Mutations in a nanobody designed against holo-[acyl-carrier-protein] synthase

The target, holo-[acyl-carrier-protein] synthase from Polaromonas sp.: MIYGVGTDICDVRRIRASLERHGERLAQKILSEAELATWKERSERWPDRGVRYLATRFSAKEAFSKAIGLGMRMPMTWRHCEISKAASGKPEIVLHGPLKDWFETRQLSVHVSVTDENEYAASFCVVEKNDF

The starting nanobody, numbered sequentially along its chain: QVQLQESGGGLVQAGGSLRLSCAASGTDFRLDTMGWYRQAPGKEREFVATIFSSGSANYADSVKGRFTISRDNAKNTVYLQMNSLKPEDTAVYYCAVSDVLSGGKRYWGQGTQVTVSS

Folding the sequences together gives this model.
């Protein structure tokens, strides 16, 4: 059963401007520990790819927040919603802390698709409620 | 320091319209999620509307089709257009921000009174 869907389009230029104003602090507030490590590595080698990485994660987390119906209300937080890759390379959402507990207690599952092109990152998220 | 200042409240007859504004400072407004909440006397504060950084919006069922939330990033301002007002919409309306640079911490304005007479 579909619990909710969410989509988000993020203008990469907004992320770039915010990174210029706030530096690494912005990334630290948006990204999980694992994501932050990846962001640092990419930013050191290719600054533009670091900006895009952050934009894709921002977009995916907003899409997820819409799909679960909370928006940015607790227990939804940026850092507890991690975008990872399966062995196949497919993006997947890994939840942490109170957000994970909230999600699992409701017997939800999630699928995410993430893309970026030119000046935009876009994400689509489907959350399902599992029947017994 | 994050500050939110609401304006536009007042007294209006049922069926009328009001437009609320909320000016934000001390935040990176372009990345923030903004929202409106309301609290009637003796009741808990309830969600009214939210607008994401992308410009997309969600509404409480009780206000869908009557209220529209919007944002102006150049003015760091969020709006709530309230049409077809009902006496049940009478409340103090609060602006809220989920501030990305504070890790999503929520800040509230002081509130503006909306009173809808029958």
């Amino acid at each position: 059963m579909i619990y909710g869907v969410g989509t988000d389009i993020c203008d990469v230029r907004r992320i770039r401007a915010s990174l210029e104003r706030h530096g690494e602090r912005l990334a630290q507030k948006i990204l999980s520990e694992a994501e932050l490590a990846t962001w640092k590595e990419r930013s050191e080698r290719w600054p533009d790819r670091g900006v895009r990485y952050l934009a894709t994660r921002f977009s995916a987390k907003e899409a997820f927040s819409k799909a679960i119906g909370l928006g940015m209300r607790m227990p939804m937080t940026w850092r507890h919603c991690e975008i990872s890759k399966a062995a196949s390379g497919k993006p997947e959402i890994v939840l942490h802390g109170p957000l994970k507990d909230w999600f699992e207690t409701r017997q939800l599952s999630v699928h995410v698709s993430v893309t970026d092109e030119n000046e935009y990152a876009a994400s689509f998220c489907v959350v399902e409620k599992n029947d017994f | 320091q994050v500050q939110l200042q609401e304006s536009g409240g007042g007294l209006v007859q049922a069926g009328g319209s009001l437009r609320l504004s909320c000016a934000a400072s001390g935040t990176d407004f372009r990345l923030d999620t903004m929202g409106w909440y309301r609290q009637a006397p003796g009741k808990e504060r309830e969600f009214v509307a939210t607008i994401f950084s992308s410009g997309s919006a969600n509404y409480a069922d009780s206000v869908k089709g009557r209220f529209t939330i919007s944002r102006d990033n150049a003015k760091n301002t969020v709006y709530l257009q309230m049409n077809s007002l009902k006496p049940e919409d009478t409340a103090v309306y609060y602006c809220a921000v989920s501030d990305v640079l504070s890790g999503g911490k929520r800040y509230w304005g002081q509130g503006t009174q909306v009173t809808v007479s029958s």

All structures and outcomes here were computed predictions, not laboratory measurements.

Mutant 1. Isoleucine in place of Asp28, in CDR1, was predicted to be very detrimental to binding. The aspartate had formed a salt bridge with the target's Arg21 and hydrogen bonds to Ser18 and His22. A hydrocarbon side chain can do neither, which probably explains why no reliable pose emerged.

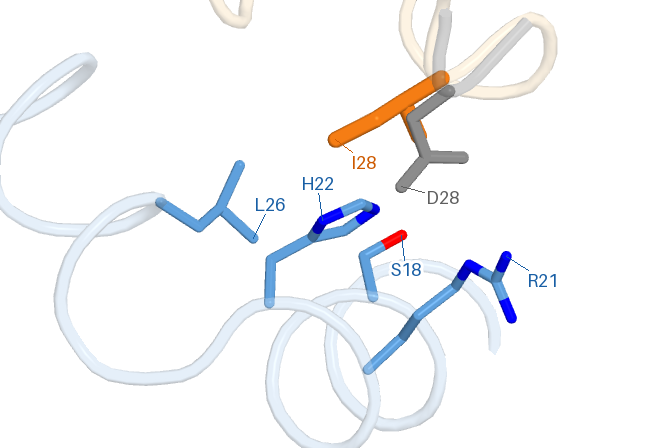
Isoleucine (orange) in place of Asp28 (gray), with target residues Ser18, Arg21 and His22 (blue). Each close-up shows one of several predicted models, with close polar atoms joined by dashes; the text follows the consensus of the predictions, so the two can differ.

Mutant 2. Proline in place of Leu101, in CDR3, sharply lowered predicted affinity. Leucine had rested against the target's helical His22 and Leu26, with a backbone hydrogen bond to Arg25. The mutant could not be placed with confidence; proline's short reach and constrained backbone were plausible causes.

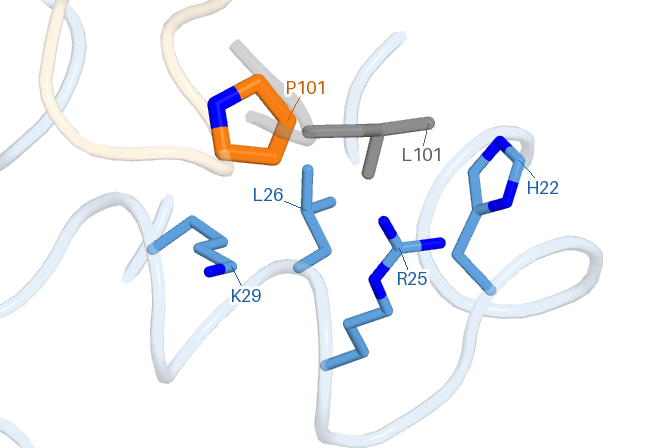
Proline in place of Leu101, overlaid on the earlier pose, near target His22, Arg25 and Leu26.

Mutant 3. With tyrosine in place of Leu31, in CDR1, modelled target engagement fell far below that of the template, the best design so far. Leucine had nestled against the target's Ser18, Leu26 and Phe58. The larger ring may not have fitted, and the binding mode became uncertain.

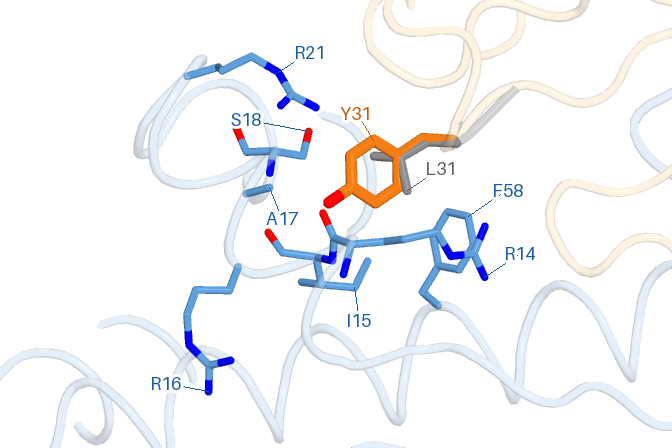
Tyrosine in place of Leu31, overlaid on the earlier pose, near target Ser18 and Phe58.

Mutant 4. Aspartate in place of Ser54, in CDR2, gave a much tighter predicted grip. Serine's hydrogen bond to the target's Lys66 became a salt bridge, and the aspartate lay along a target strand, touching Asp8 and Ile9 and hydrogen-bonding to the Ile9 backbone. These gains apparently outweighed the like charge of Asp8. The binder's Leu31 also traded target Ser18 for Ile15. This became the template.

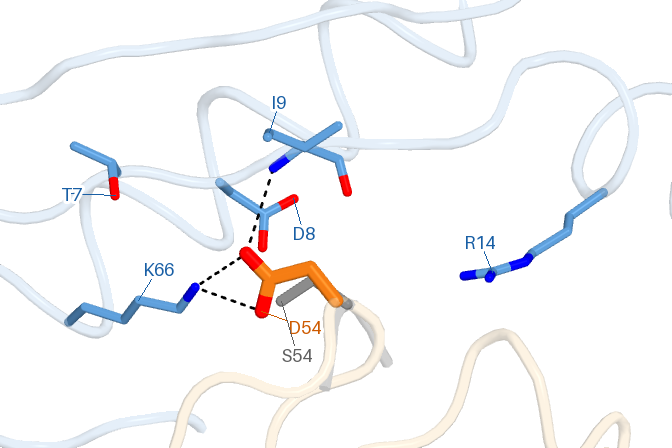
Aspartate in place of Ser54, with target Asp8, Ile9 and Lys66.

Mutant 5. According to the prediction, glycine in place of Ser53, in CDR2, bound far worse than the template. The backbone hydrogen bond to the target's Arg14 survived, but the contact with Phe58 and the hydrogen bond to Glu62 did not. The binder's Asp54 also stopped packing against target Ile9, suggesting that glycine had loosened the loop.

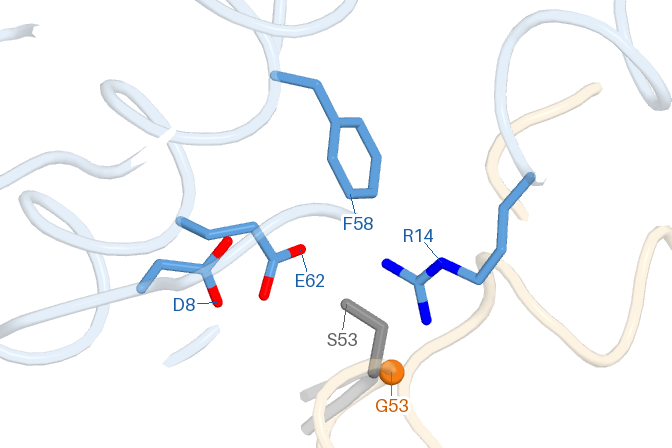
Glycine in place of Ser53, with target Arg14, Phe58 and Glu62.

Mutant 6. Glutamine in place of Leu101 was expected to harm binding severely. It still touched the target's His22 but lost Leu26 and the backbone bond to Arg25. A polar amide was presumably a poor partner for the target's leucine.

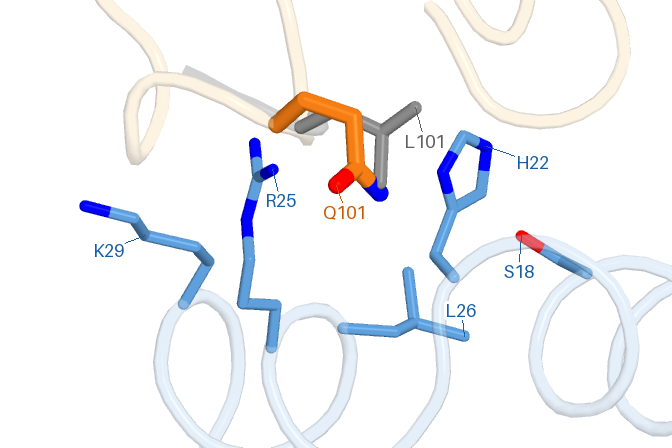
Glutamine in place of Leu101, with target His22, Arg25 and Leu26.

Mutant 7. Serine in place of Gly103, in CDR3, lowered computed affinity. Both residues only grazed the target's Lys29 and Trp78, so the contacts offered no explanation.

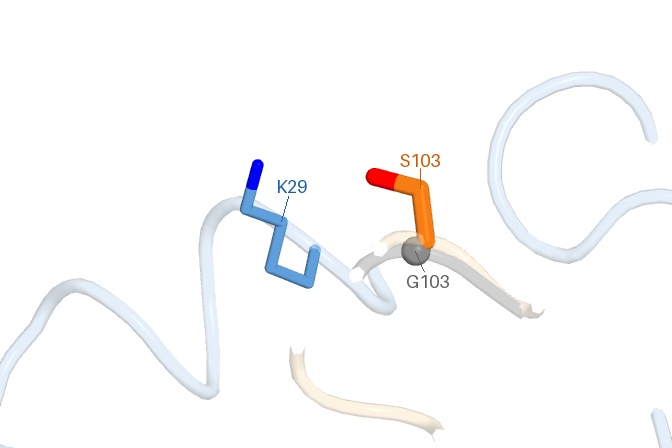
Serine in place of Gly103, with target Lys29.

Mutant 8. With tyrosine in place of Asp54, predicted engagement was greatly reduced, and no convincing complex formed. The mutation removed the charge that had paired with the target's Lys66 and probably put too much bulk against the strand at Asp8 and Ile9.

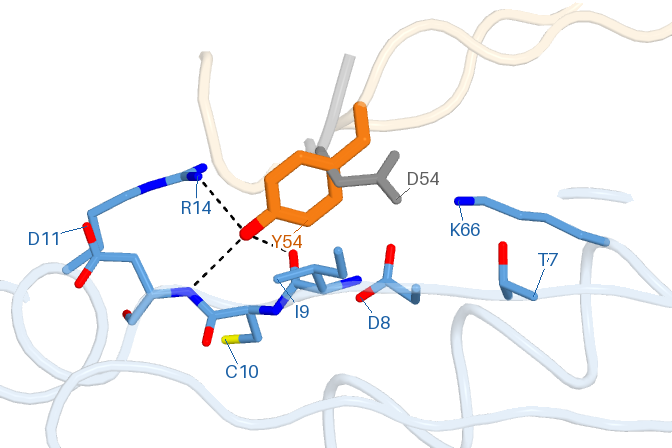
Tyrosine in place of Asp54, with target Asp8, Ile9 and Lys66.

Mutant 9. Lysine in place of Ser98, in CDR3, tightened the modelled grip. Serine had hardly reached the target's Met72, whereas lysine's long chain lay against Met72 and Trp78 and hydrogen-bonded to the Met76 backbone. The binder's Ala96 and Arg106 also settled onto that target methionine. This seemed to outweigh losses in CDR2, where Phe52 left target Gly71 and Ser53 drew back from Phe58 and Glu62. The mutant became the template.

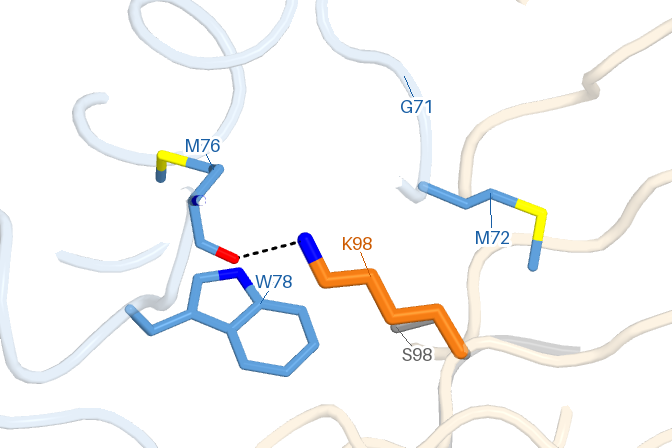
Lysine in place of Ser98, with target Met72, Met76 and Trp78.

Mutant 10. Tyrosine in place of Leu31, now on the updated template, was predicted to bind far worse. The ring met the target's Arg14 and Phe58 but gave up the nonpolar Ile15 and Leu26. The binder's Asp28 and Ser53 lost hydrogen bonds to target Ser18 and Arg14, respectively, as though the bulk had displaced the loops.

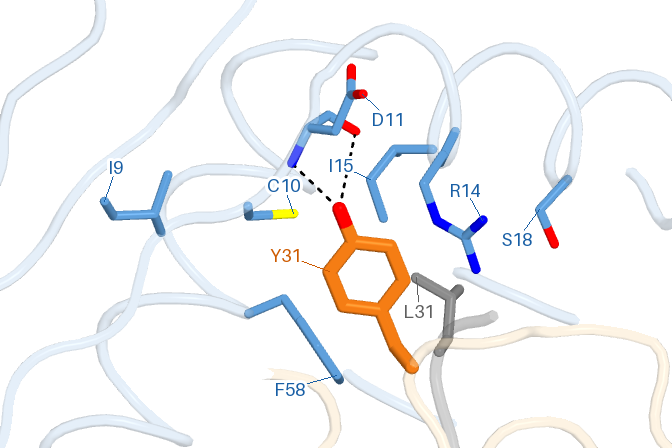
Tyrosine in place of Leu31, with target Arg14, Ile15 and Phe58.

Mutant 11. Phenylalanine in place of Ala96, at the base of CDR3, was computed to be highly detrimental. Alanine had touched the target's Met72; the ring found no stable contact, and the binder's Arg106 lost Met72 as well. There was probably room only for something small.

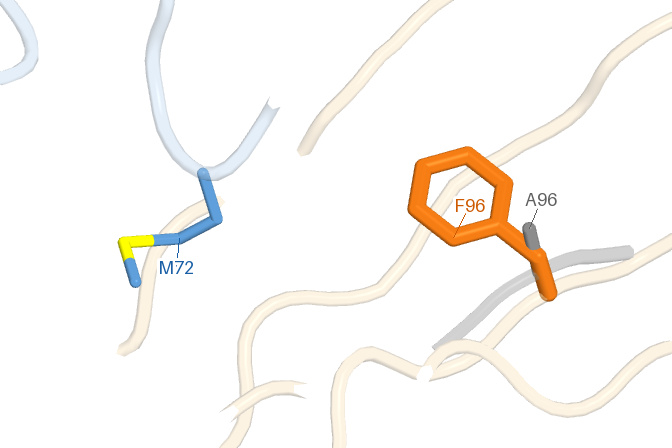
Phenylalanine in place of Ala96, with target Met72.

Mutant 12. Threonine in place of Ser102, in CDR3, left predicted affinity about the same. Either residue merely brushed the target's Lys29, so the extra methyl group had little to act on. The template was kept.

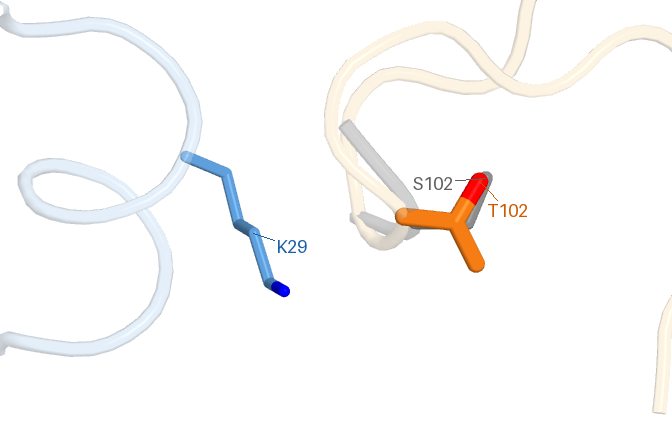
Threonine in place of Ser102, with target Lys29.

Mutant 13. With serine in place of Arg30, in CDR1, modelled engagement improved. The arginine had leaned on the target's Arg14 and sat close to Arg21, on a positively charged helix. Serine instead made a backbone hydrogen bond to Arg14, and relief of charge repulsion was the likely benefit. This became the template.

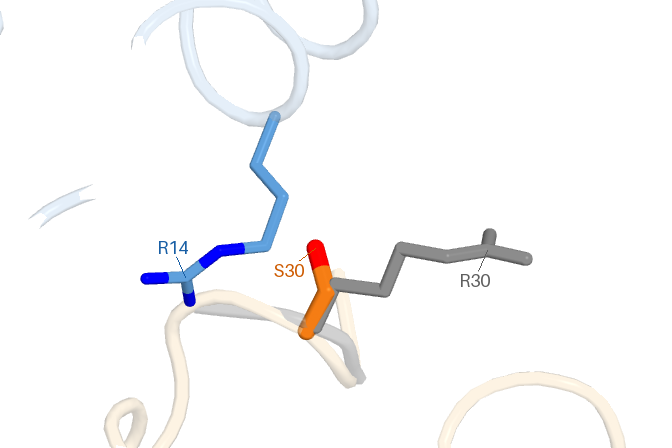
Serine in place of Arg30, with target Arg14.

Mutant 14. Tyrosine in place of Leu101 loosened the predicted grip. The ring lay against the target's His22 and Arg25 but, like glutamine, missed Leu26, which suggested that this nonpolar contact mattered. The binder's Ser30 also lost its bond to target Arg14.

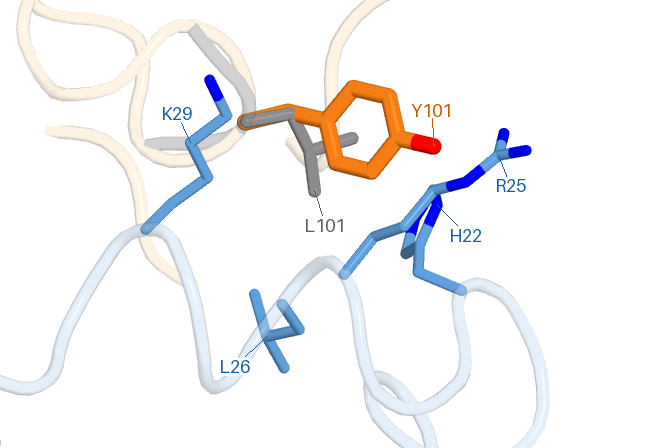
Tyrosine in place of Leu101, with target His22, Arg25 and Leu26.

Mutant 15. In the prediction, phenylalanine in place of Gly35, at the end of CDR1, bound much worse. Glycine had scarcely met the target's Met72, and the ring engaged both Met72 and Arg73. But the binder's Ala96 and Arg106 lost that methionine, and Ser30 lost its bond to target Arg14. The added bulk seemed to displace better contacts.

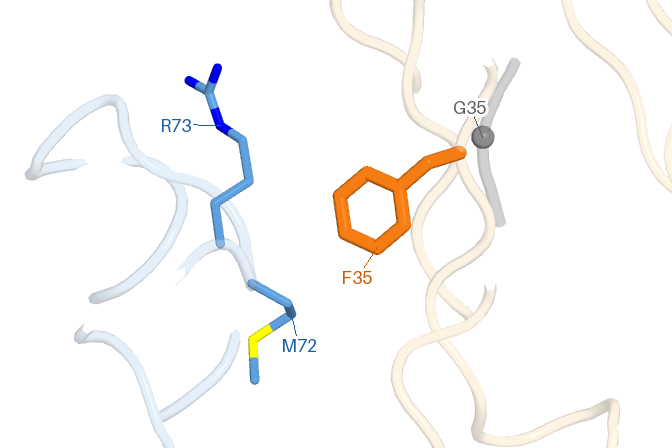
Phenylalanine in place of Gly35, with target Met72 and Arg73.

Mutant 16. Glycine in place of Leu31 was predicted to be very damaging to binding. Packing against the target's Ile15, Leu26 and Phe58 vanished, leaving a glancing contact with Arg14, and the binder's Asp28 and Ser30 lost hydrogen bonds. Leucine had apparently anchored CDR1 by filling a space that glycine left empty and tyrosine overfilled.

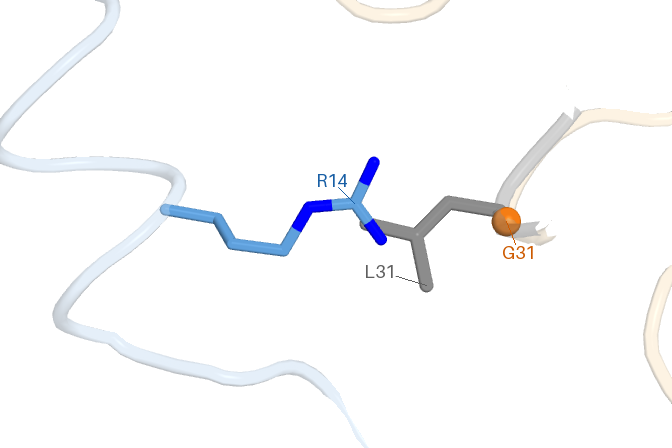
Glycine in place of Leu31, the old binder overlaid on the new pose, with target Arg14.

Mutant 17. Leucine in place of Gly104, in CDR3, greatly lowered computed affinity. Glycine had only skimmed the target's Met74 and Trp78. Leucine pressed against Thr77 and Trp78, perhaps crowding out the binder's Lys98, which lost the tryptophan. In CDR1, Asp28 and Ser30 also lost contacts.

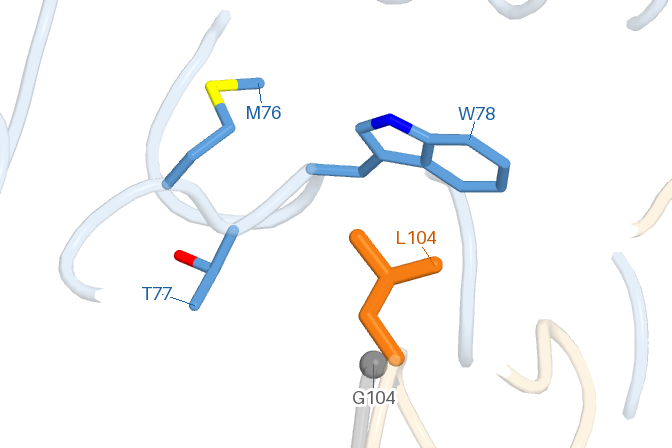
Leucine in place of Gly104, with target Thr77 and Trp78.

Mutant 18. With aspartate in place of Ser53, predicted engagement fell below the template's. Serine by now made only light contact here. Aspartate reached the target's Phe58 and made a backbone hydrogen bond to Arg14, but brought its charge close to Asp8 and Glu62, and repulsion probably prevailed.

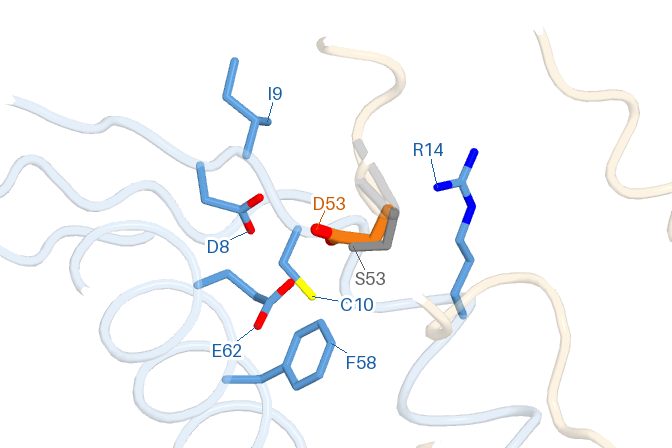
Aspartate in place of Ser53, with target Asp8, Arg14, Phe58 and Glu62.

The best design was mutant 13, carrying aspartate in place of Ser54, lysine in place of Ser98 and serine in place of Arg30. It had a confidently modelled interface and was predicted to bind far better than the starting nanobody.

Its sequence: QVQLQESGGGLVQAGGSLRLSCAASGTDFSLDTMGWYRQAPGKEREFVATIFSDGSANYADSVKGRFTISRDNAKNTVYLQMNSLKPEDTAVYYCAVKDVLSGGKRYWGQGTQVTVSS

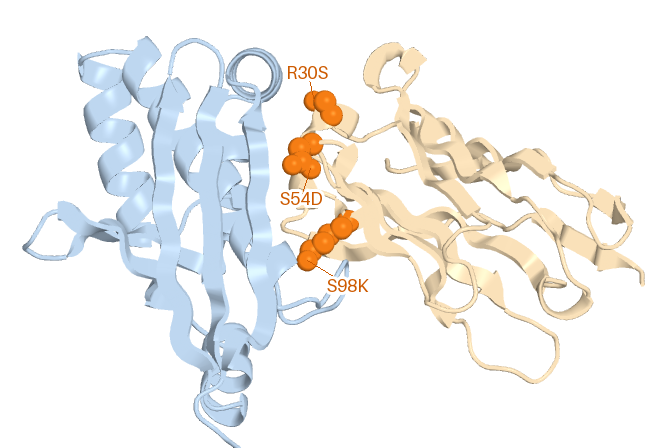
The final complex, with the target pale blue, the binder pale orange and the mutated side chains as orange spheres.

Against the target's helices, the predictions favored leucine at binder positions 31 and 101, covering target Ile15, Leu26 and Phe58, with Val100 beside them on target Ile30 and Trp78. They favored aspartate at 28 and 54, paired with target Arg21 and Lys66, and a long lysine at 98 reaching the target's Met72 loop and Trp78. Small, neutral serine suited positions 30 and 53. They disfavored positive charge at 30, negative charge or glycine at 53, aromatic rings at 31, 54 and 101, and anything larger that was tried at Gly35, Ala96, Gly103 or Gly104, even where it added contacts of its own.